The target is an HMA domain-containing protein from unclassified Collinsella.

Target sequence: MPHYPYSDELLIGGMSCCGCAQNVTNALNALDGIWATVTYTDHTACIRSKNPIDREVLEAAVRDAGYYVIKP

Starting minibinder sequence: SSKERMEEVLREFKRAIDSGKSPSTLISILERLAKAAEPDPDAGRAINRIVRHAKKYEGASPKAFEKLARQLYEVLKTIIKNVP

The predicted pose of the binder on its target:
């Protein structure tokens, strides 16, 4: 299914329980044109999009939900 | 047990961070942690992703890499705590 040419993968910090993954999923999927799957056991959000997306927009959504993206 | 081995390697990772070891040294410890995690598929997969993440930033400044490593340490604690 090659029709979502934009993808990203975010390592998520602060998810201390499996319910946290749903909170991050909801926050990311509230963004227009974003399909996110958050896997608690991987501590990872997998992002697909039809349109380019500013990674800072993704990071802000994660932060606003009470979590953070792991990066330097 | 594999959990006990992972905990030992995680302690080594923390000590290496605190001792100011190089990114390559820290990444090698993470690779050993991934190896120790192989019997638990969820932990193994998660830690392999962490190894790939760390390798992307191996060229970062030592200070930036240390910040990253401390964040990874916190996620690794959670992963290993959840191993049965």
């Amino acid at each position: 299914m090659p029709h979502y040419p934009y993808s990203d993968e975010l390592l998520i910090g602060g998810m201390s329980c499996c319910g946290c993954a749903q909170n991050v999923t909801n926050a990311l999927n509230a963004l227009d044109g974003i399909w996110a799957t958050v896997t608690y056991t991987d501590h990872t959000a997998c992002i697909r999009s039809k349109n380019p997306i500013d990674r800072e927009v993704l990071e802000a959504a994660v932060r606003d939900a009470g979590y953070y993206v792991i990066k330097p | 047990s594999s959990k006990e081995r992972m905990e030992e390697v995680l302690r080594e990772f923390k000590r290496a961070i605190d001792s100011g070891k190089s990114p390559s040294t820290l990444i090698s410890i993470l690779e050993r942690l991934a190896k120790a995690a192989e019997p638990d598929p969820d932990a193994g997969r998660a830690i392999n992703r962490i190894v790939r993440h760390a390798k992307k930033y191996e060229g970062a400044s030592p200070k930036a890499f240390e910040k990253l490593a401390r964040q990874l340490y916190e996620v690794l604690k959670t992963i290993i705590k959840n191993v049965p």

Every structure and binding outcome described here comes from prediction, and none from measurement.

## His53 to Phe

His53, in helix 3 of the binder, lies against target Leu11 and Ile70 and forms a hydrogen bond to the Ile70 backbone. On mutation to Phe, predicted affinity increases, and this variant becomes the parent sequence.

Phe53 gives up the hydrogen bond but still touches both aliphatic side chains, while binder Arg45 gains a hydrogen bond to target Thr41. A flat, nonpolar ring probably fits this hydrophobic patch better than the smaller, polar imidazole.

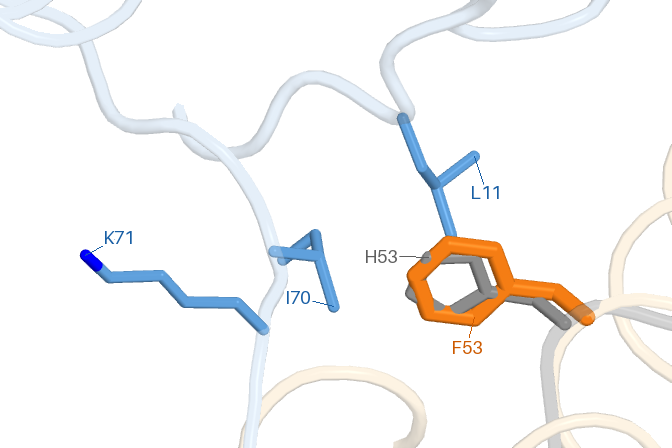
His53 to Phe, with the old side chain in gray, the new one in orange, and target Leu11, Ile70 and Lys71 in blue. Dashes in these pictures mark polar contacts in a single prediction; the text counts only contacts that most of the models share.

## Pro41 to Ala

Binder Pro41, in helix 3, has no lasting contact with the target. The Ala variant ranks about the same, and the parent sequence is retained. Ala41 does not engage the target either, so any change in local backbone flexibility seems to matter little.

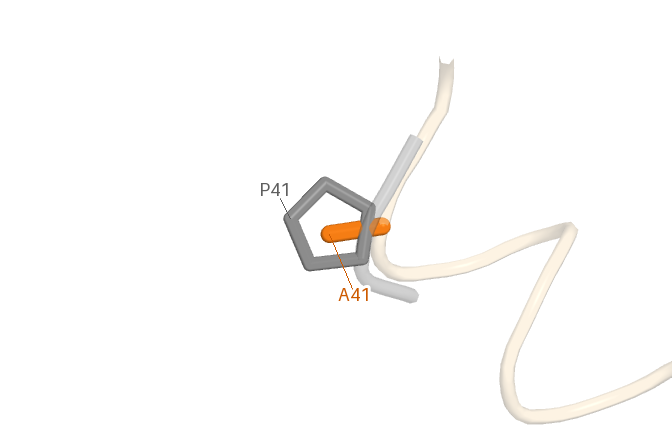
Pro41 to Ala, with no target residue near enough to draw.

## Phe53 to Met

Met replaces the binder's Phe53, whose ring rests on target Leu11 and Ile70. The mutation is predicted to diminish binding greatly, and Phe stays.

The variant cannot be placed reliably on the target, so its contacts are unknown. One possibility is that a flexible chain, although hydrophobic, cannot reproduce the broad, rigid face of a ring.

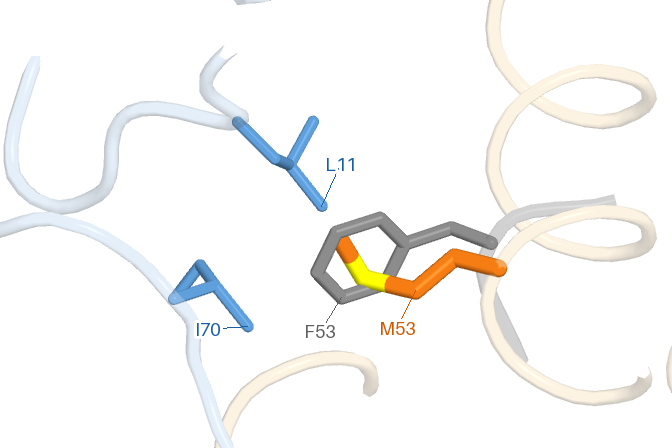
Phe53 to Met beside target Leu11 and Ile70.

## Ser2 to Ala

Ser2 lies in helix 1 of the binder and makes no consistent target contact. With Ala here, predicted affinity is essentially unchanged, and the mutation is not adopted. Ala2 also stays out of the interface, which suggests that the hydroxyl plays little part in recognition.

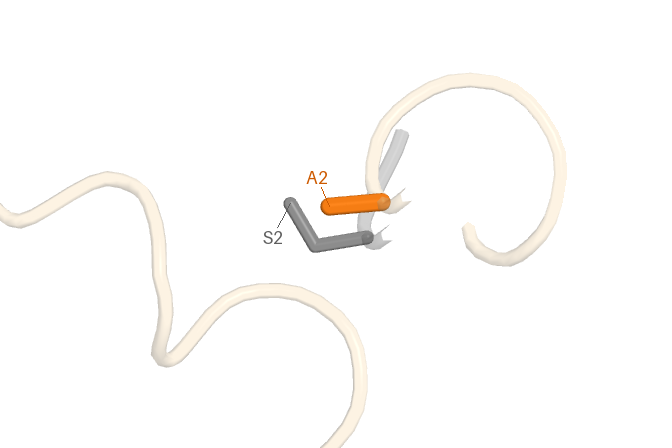
Ser2 to Ala, with no target residue within drawing range.

## Glu7 to Arg

Mutating Glu7 to Arg reverses a charge in binder helix 1, at a position with no regular partner on the target. The variant is comparable by the score, so Glu7 remains. Arg7 finds no partner either, and the charge is presumably too remote to matter.

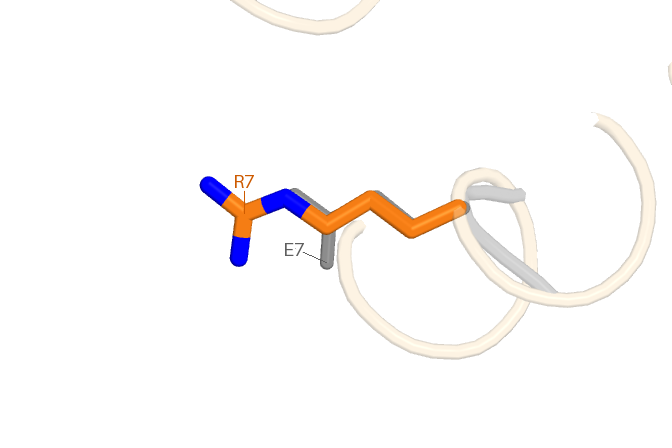
Glu7 to Arg, with no target residue close enough to appear.

## Arg45 to Ile

In binder helix 3, Arg45 hydrogen-bonds to target Thr41 and lies against target Asp42, forming a salt bridge with it. Predicted affinity decreases sharply when Ile takes its place, and the mutation is discarded.

Ile45 only grazes target Asp42, and a new contact between that aspartate and binder Ala46 does not compensate. The likely reason is that a short hydrocarbon offers neither the charge nor the hydrogen-bond donors that these polar target residues can use.

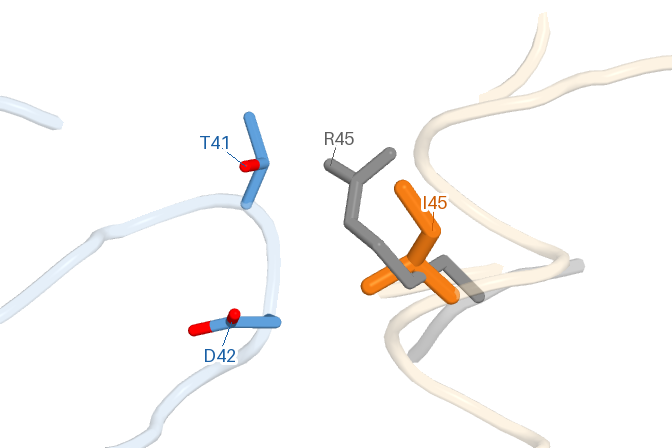
Arg45 to Ile near target Thr41 and Asp42.

## Phe53 to Glu

This variant puts Glu where binder Phe53 meets target Leu11 and Ile70. It ranks worse than the parent sequence, which is kept.

Glu53 touches Leu11 but no longer Ile70. Along the same helix, Arg45 loses its hydrogen bond to target Thr41, and Arg49 its salt bridge to target Asp42. A carboxylate is costly to strip of water beside nonpolar groups, and the disturbance appears to spread to the polar contacts.

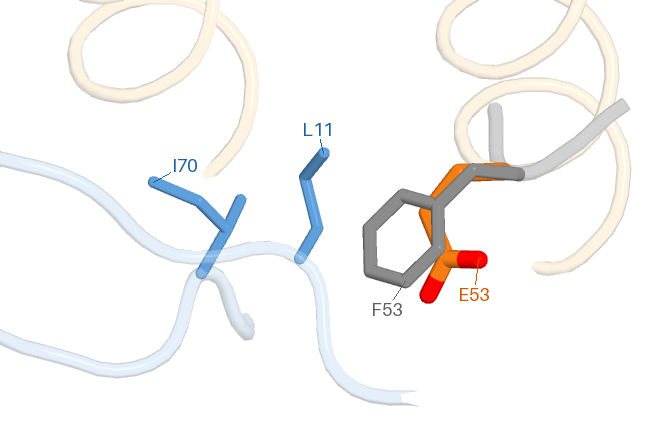
Phe53 to Glu alongside target Leu11 and Ile70.

## Phe53 to Ser

Mutation of binder Phe53 to Ser exchanges the ring spanning target Leu11 and Ile70 for a small hydroxyl-bearing side chain. The result is far inferior by the score and is not carried forward.

Ser53 holds no persistent contact with the target, probably because it is too short to reach the patch. Binder Ala46 now touches target Asp42, but the hydrogen bond from binder Arg45 to target Thr41 disappears.

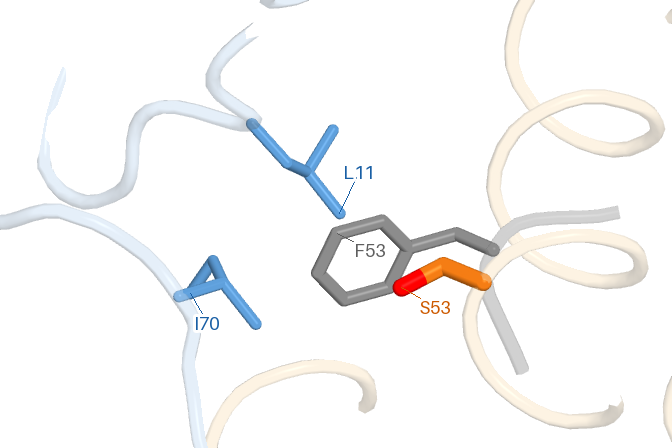
Phe53 to Ser, shown with target Leu11 and Ile70.

## Gln71 to Ile

Gln71, in binder helix 4, leans on target Ile70 and hydrogen-bonds to the backbone of target Lys71. Replacing it with Ile is predicted to diminish binding severely, so Gln is retained.

No dependable model of the complex emerges. Ile has no side-chain group able to bond to the target backbone, and its branching close to the main chain may also fit poorly, but both explanations are inferences.

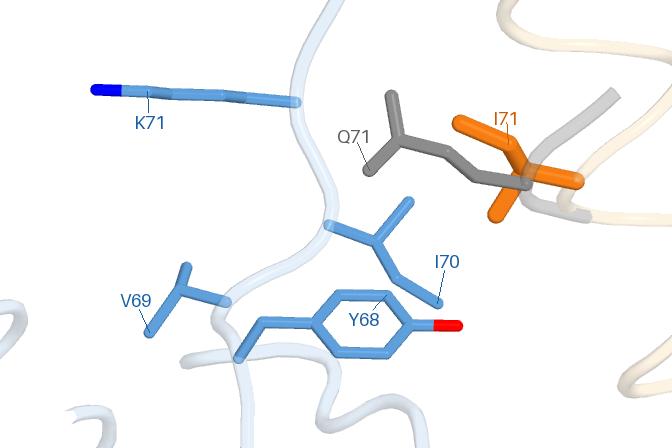
Gln71 to Ile near target Tyr68, Val69, Ile70 and Lys71.

## Phe53 to Leu

Leu offers a branched aliphatic group in place of the binder's Phe53 ring, which covers target Leu11 and Ile70. The variant ranks far worse, leaving the parent sequence as it is.

Leu53 reaches Ile70 but not Leu11. Binder Arg45 loses its hydrogen bond to target Thr41, and binder Lys67 loses both its packing against target Pro72 and its hydrogen bond to that residue's backbone, although binder Ala46 gains contact with target Asp42. Shape and reach seem to matter more than hydrophobicity alone. The contacts do not explain why Leu and Met fare even worse than charged Glu.

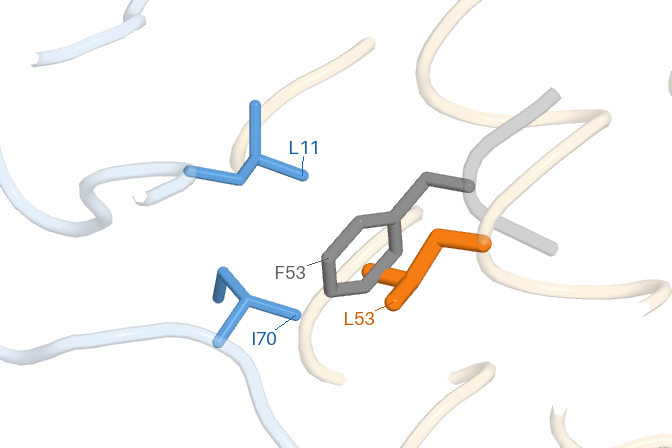
Phe53 to Leu next to target Leu11 and Ile70.

## Gln71 to Val

Val is substituted for binder Gln71, which touches target Ile70 and bonds to the backbone of target Lys71. Predicted affinity decreases steeply, and the variant is set aside.

As with Ile, the binder's placement is too uncertain to assign contacts. Both replacements are β-branched and nonpolar, supporting the idea that this position needs a longer side chain with a polar tip.

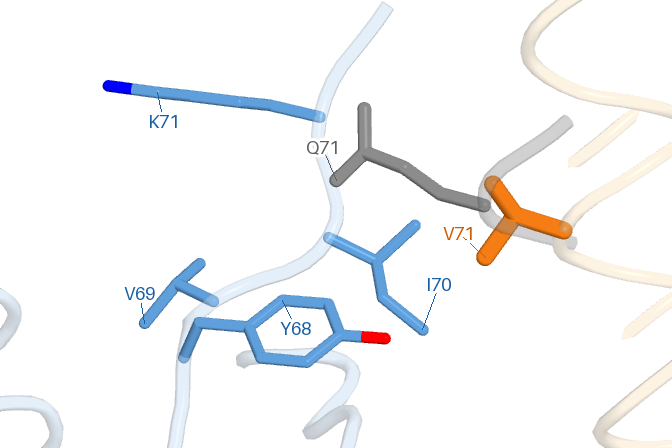
Gln71 to Val beside target Tyr68, Val69, Ile70 and Lys71.

## Asn82 to Asp

Near the binder's C terminus, Asn82 of helix 4 forms a hydrogen bond with target Tyr40. Mutation to Asp is predicted to boost binding, and Asp82 joins Phe53 in the parent sequence.

Asp82 preserves the hydrogen bond and also settles against the tyrosine. Asp is nearly the same size as Asn, but its carboxylate is a stronger acceptor for a phenolic hydroxyl, which may draw the side chains closer together.

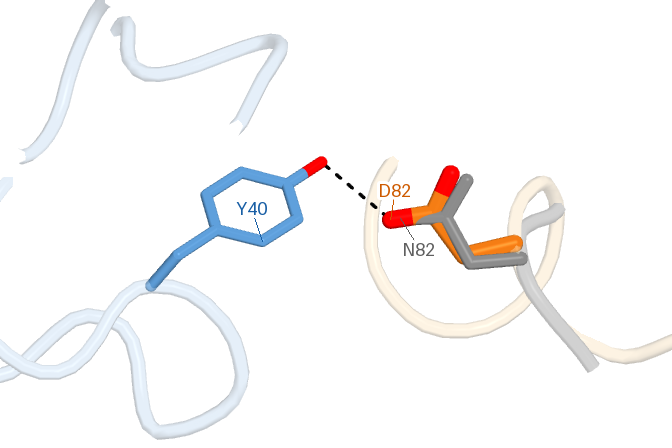
Asn82 to Asp with target Tyr40.

## Glu74 to Asp

Glu74, in binder helix 4, only brushes target Tyr68. Shortening it to Asp leaves predicted affinity about level, and the parent sequence keeps Glu. The contact remains marginal and the charge is conserved, which probably accounts for the indifference.

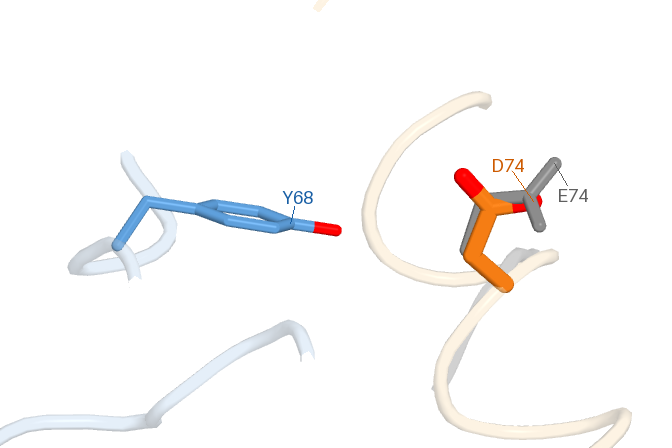
Glu74 to Asp near target Tyr68.

## Tyr57 to Arg

Tyr57, in binder helix 3, rests against Pro72, the last residue of the target chain. The Arg variant is markedly inferior by the score and is dropped.

Arg57 still touches Pro72 and even adds a hydrogen bond to its backbone. However, binder Lys67 loses its own hydrogen bond and packing there, and binder Leu68 parts from target Lys71. Arg may compete with Lys67 while removing an aromatic face well suited to a proline ring. A new hydrogen bond must therefore be weighed against the contacts lost around it.

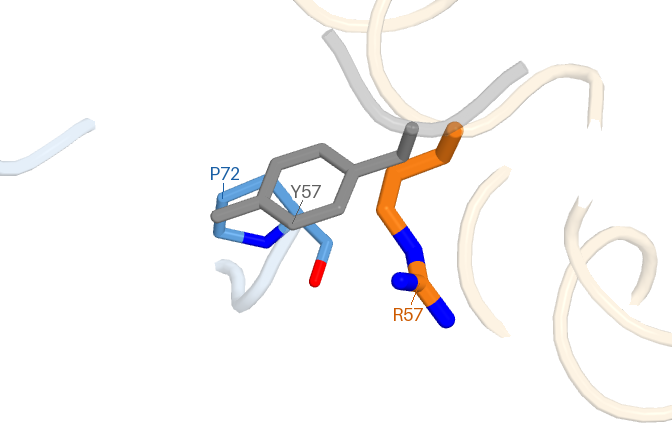
Tyr57 to Arg beside target Pro72.

## Gln71 to Lys

Here Lys replaces binder Gln71, the residue that lies along target Ile70 and hydrogen-bonds to the backbone of target Lys71. The variant ranks worse, so Gln stays.

The new lysine maintains both interactions, which may be why it costs less than Ile or Val. Binder Lys67, however, no longer touches target Pro72 or bonds to its backbone. Repulsion between binder lysines one helical turn apart is a plausible cause.

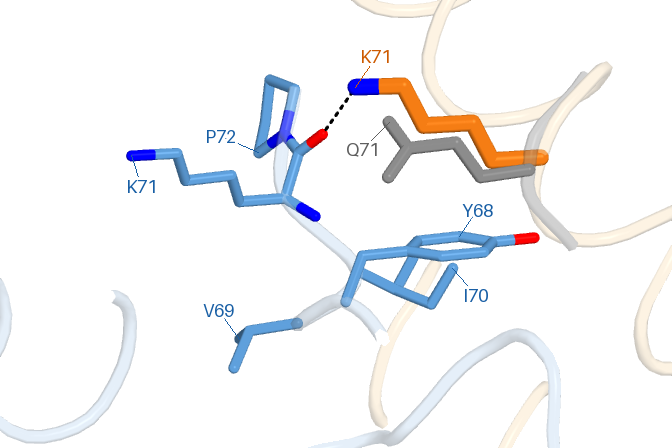
Gln71 to Lys with target Tyr68, Val69, Ile70, Lys71 and Pro72.

## Lys67 to Arg and Thr78 to Gln

This variant combines Lys67 to Arg and Thr78 to Gln, both in binder helix 4. In the parent sequence, Lys67 contacts target Pro72 and hydrogen-bonds to its backbone, while Thr78 sits against target His43. Predicted affinity increases, and both mutations are carried forward.

Arg67 remains against Pro72 but lacks the hydrogen bond. Gln78 keeps the His43 contact, extends to target Ser16 and hydrogen-bonds to target Tyr40. The longer reach of Gln is an attractive explanation, but neither mutation is tested alone, so the gain can be assigned only to the pair.

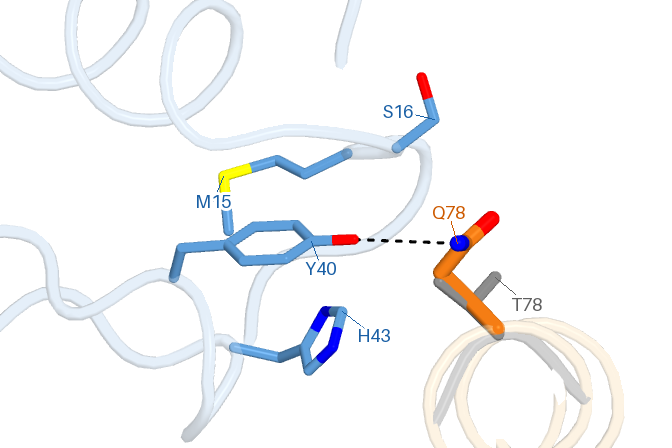
Thr78 to Gln among target Met15, Ser16, Tyr40 and His43.

## The final design and the target's preferences

The best design carries His53 to Phe, Lys67 to Arg, Thr78 to Gln and Asn82 to Asp. It ranks far better than the starting sequence, and its interface is predicted with confidence.

Final sequence: SSKERMEEVLREFKRAIDSGKSPSTLISILERLAKAAEPDPDAGRAINRIVRFAKKYEGASPKAFERLARQLYEVLKQIIKDVP

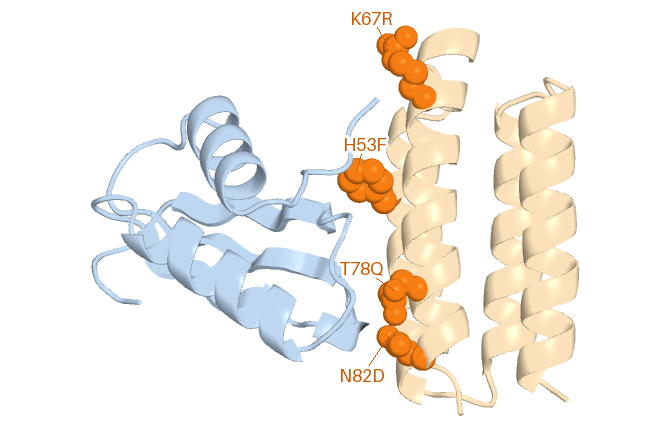
The final complex, with the target in pale blue, the binder in pale orange and the side chains that differ from the start as orange spheres.

The predictions favor a binder whose helices 3 and 4 cover target Leu11 and Ile70 with nonpolar side chains. Binder Phe53 spans both, supported by Ile50 on Leu11 and by Leu72 and Val75 on Ile70. Phe is preferred at position 53 over His, Glu, Met, Leu and Ser, apparently for its shape as well as its hydrophobicity. Beside this patch, binder position 71 does best with Gln, a neutral side chain that can reach and hydrogen-bond to the target backbone.

Around that center, the favored chemistry is more polar. Binder Arg45 and Arg49 supply positive charge to target Asp42, and Arg49 also pairs with target Glu9. Target Tyr40 is met by hydrogen-bonding side chains, binder Asp82 and Gln78, while binder Val75, Gln78 and Ile79 lie against target His43. Target Pro72 is covered by binder Tyr57, Arg67 and Leu68, with the evidence for Arg67 and Gln78 applying only to the two together.

The predictions argue against losing the ring at binder position 53, trading Arg45 or Gln71 for β-branched hydrocarbons, and adding positive charge at 57 or 71, at least alongside Lys67. The mutations tried at binder positions 2, 7, 41 and 74, which have little or no target contact, leave predicted affinity much as it is.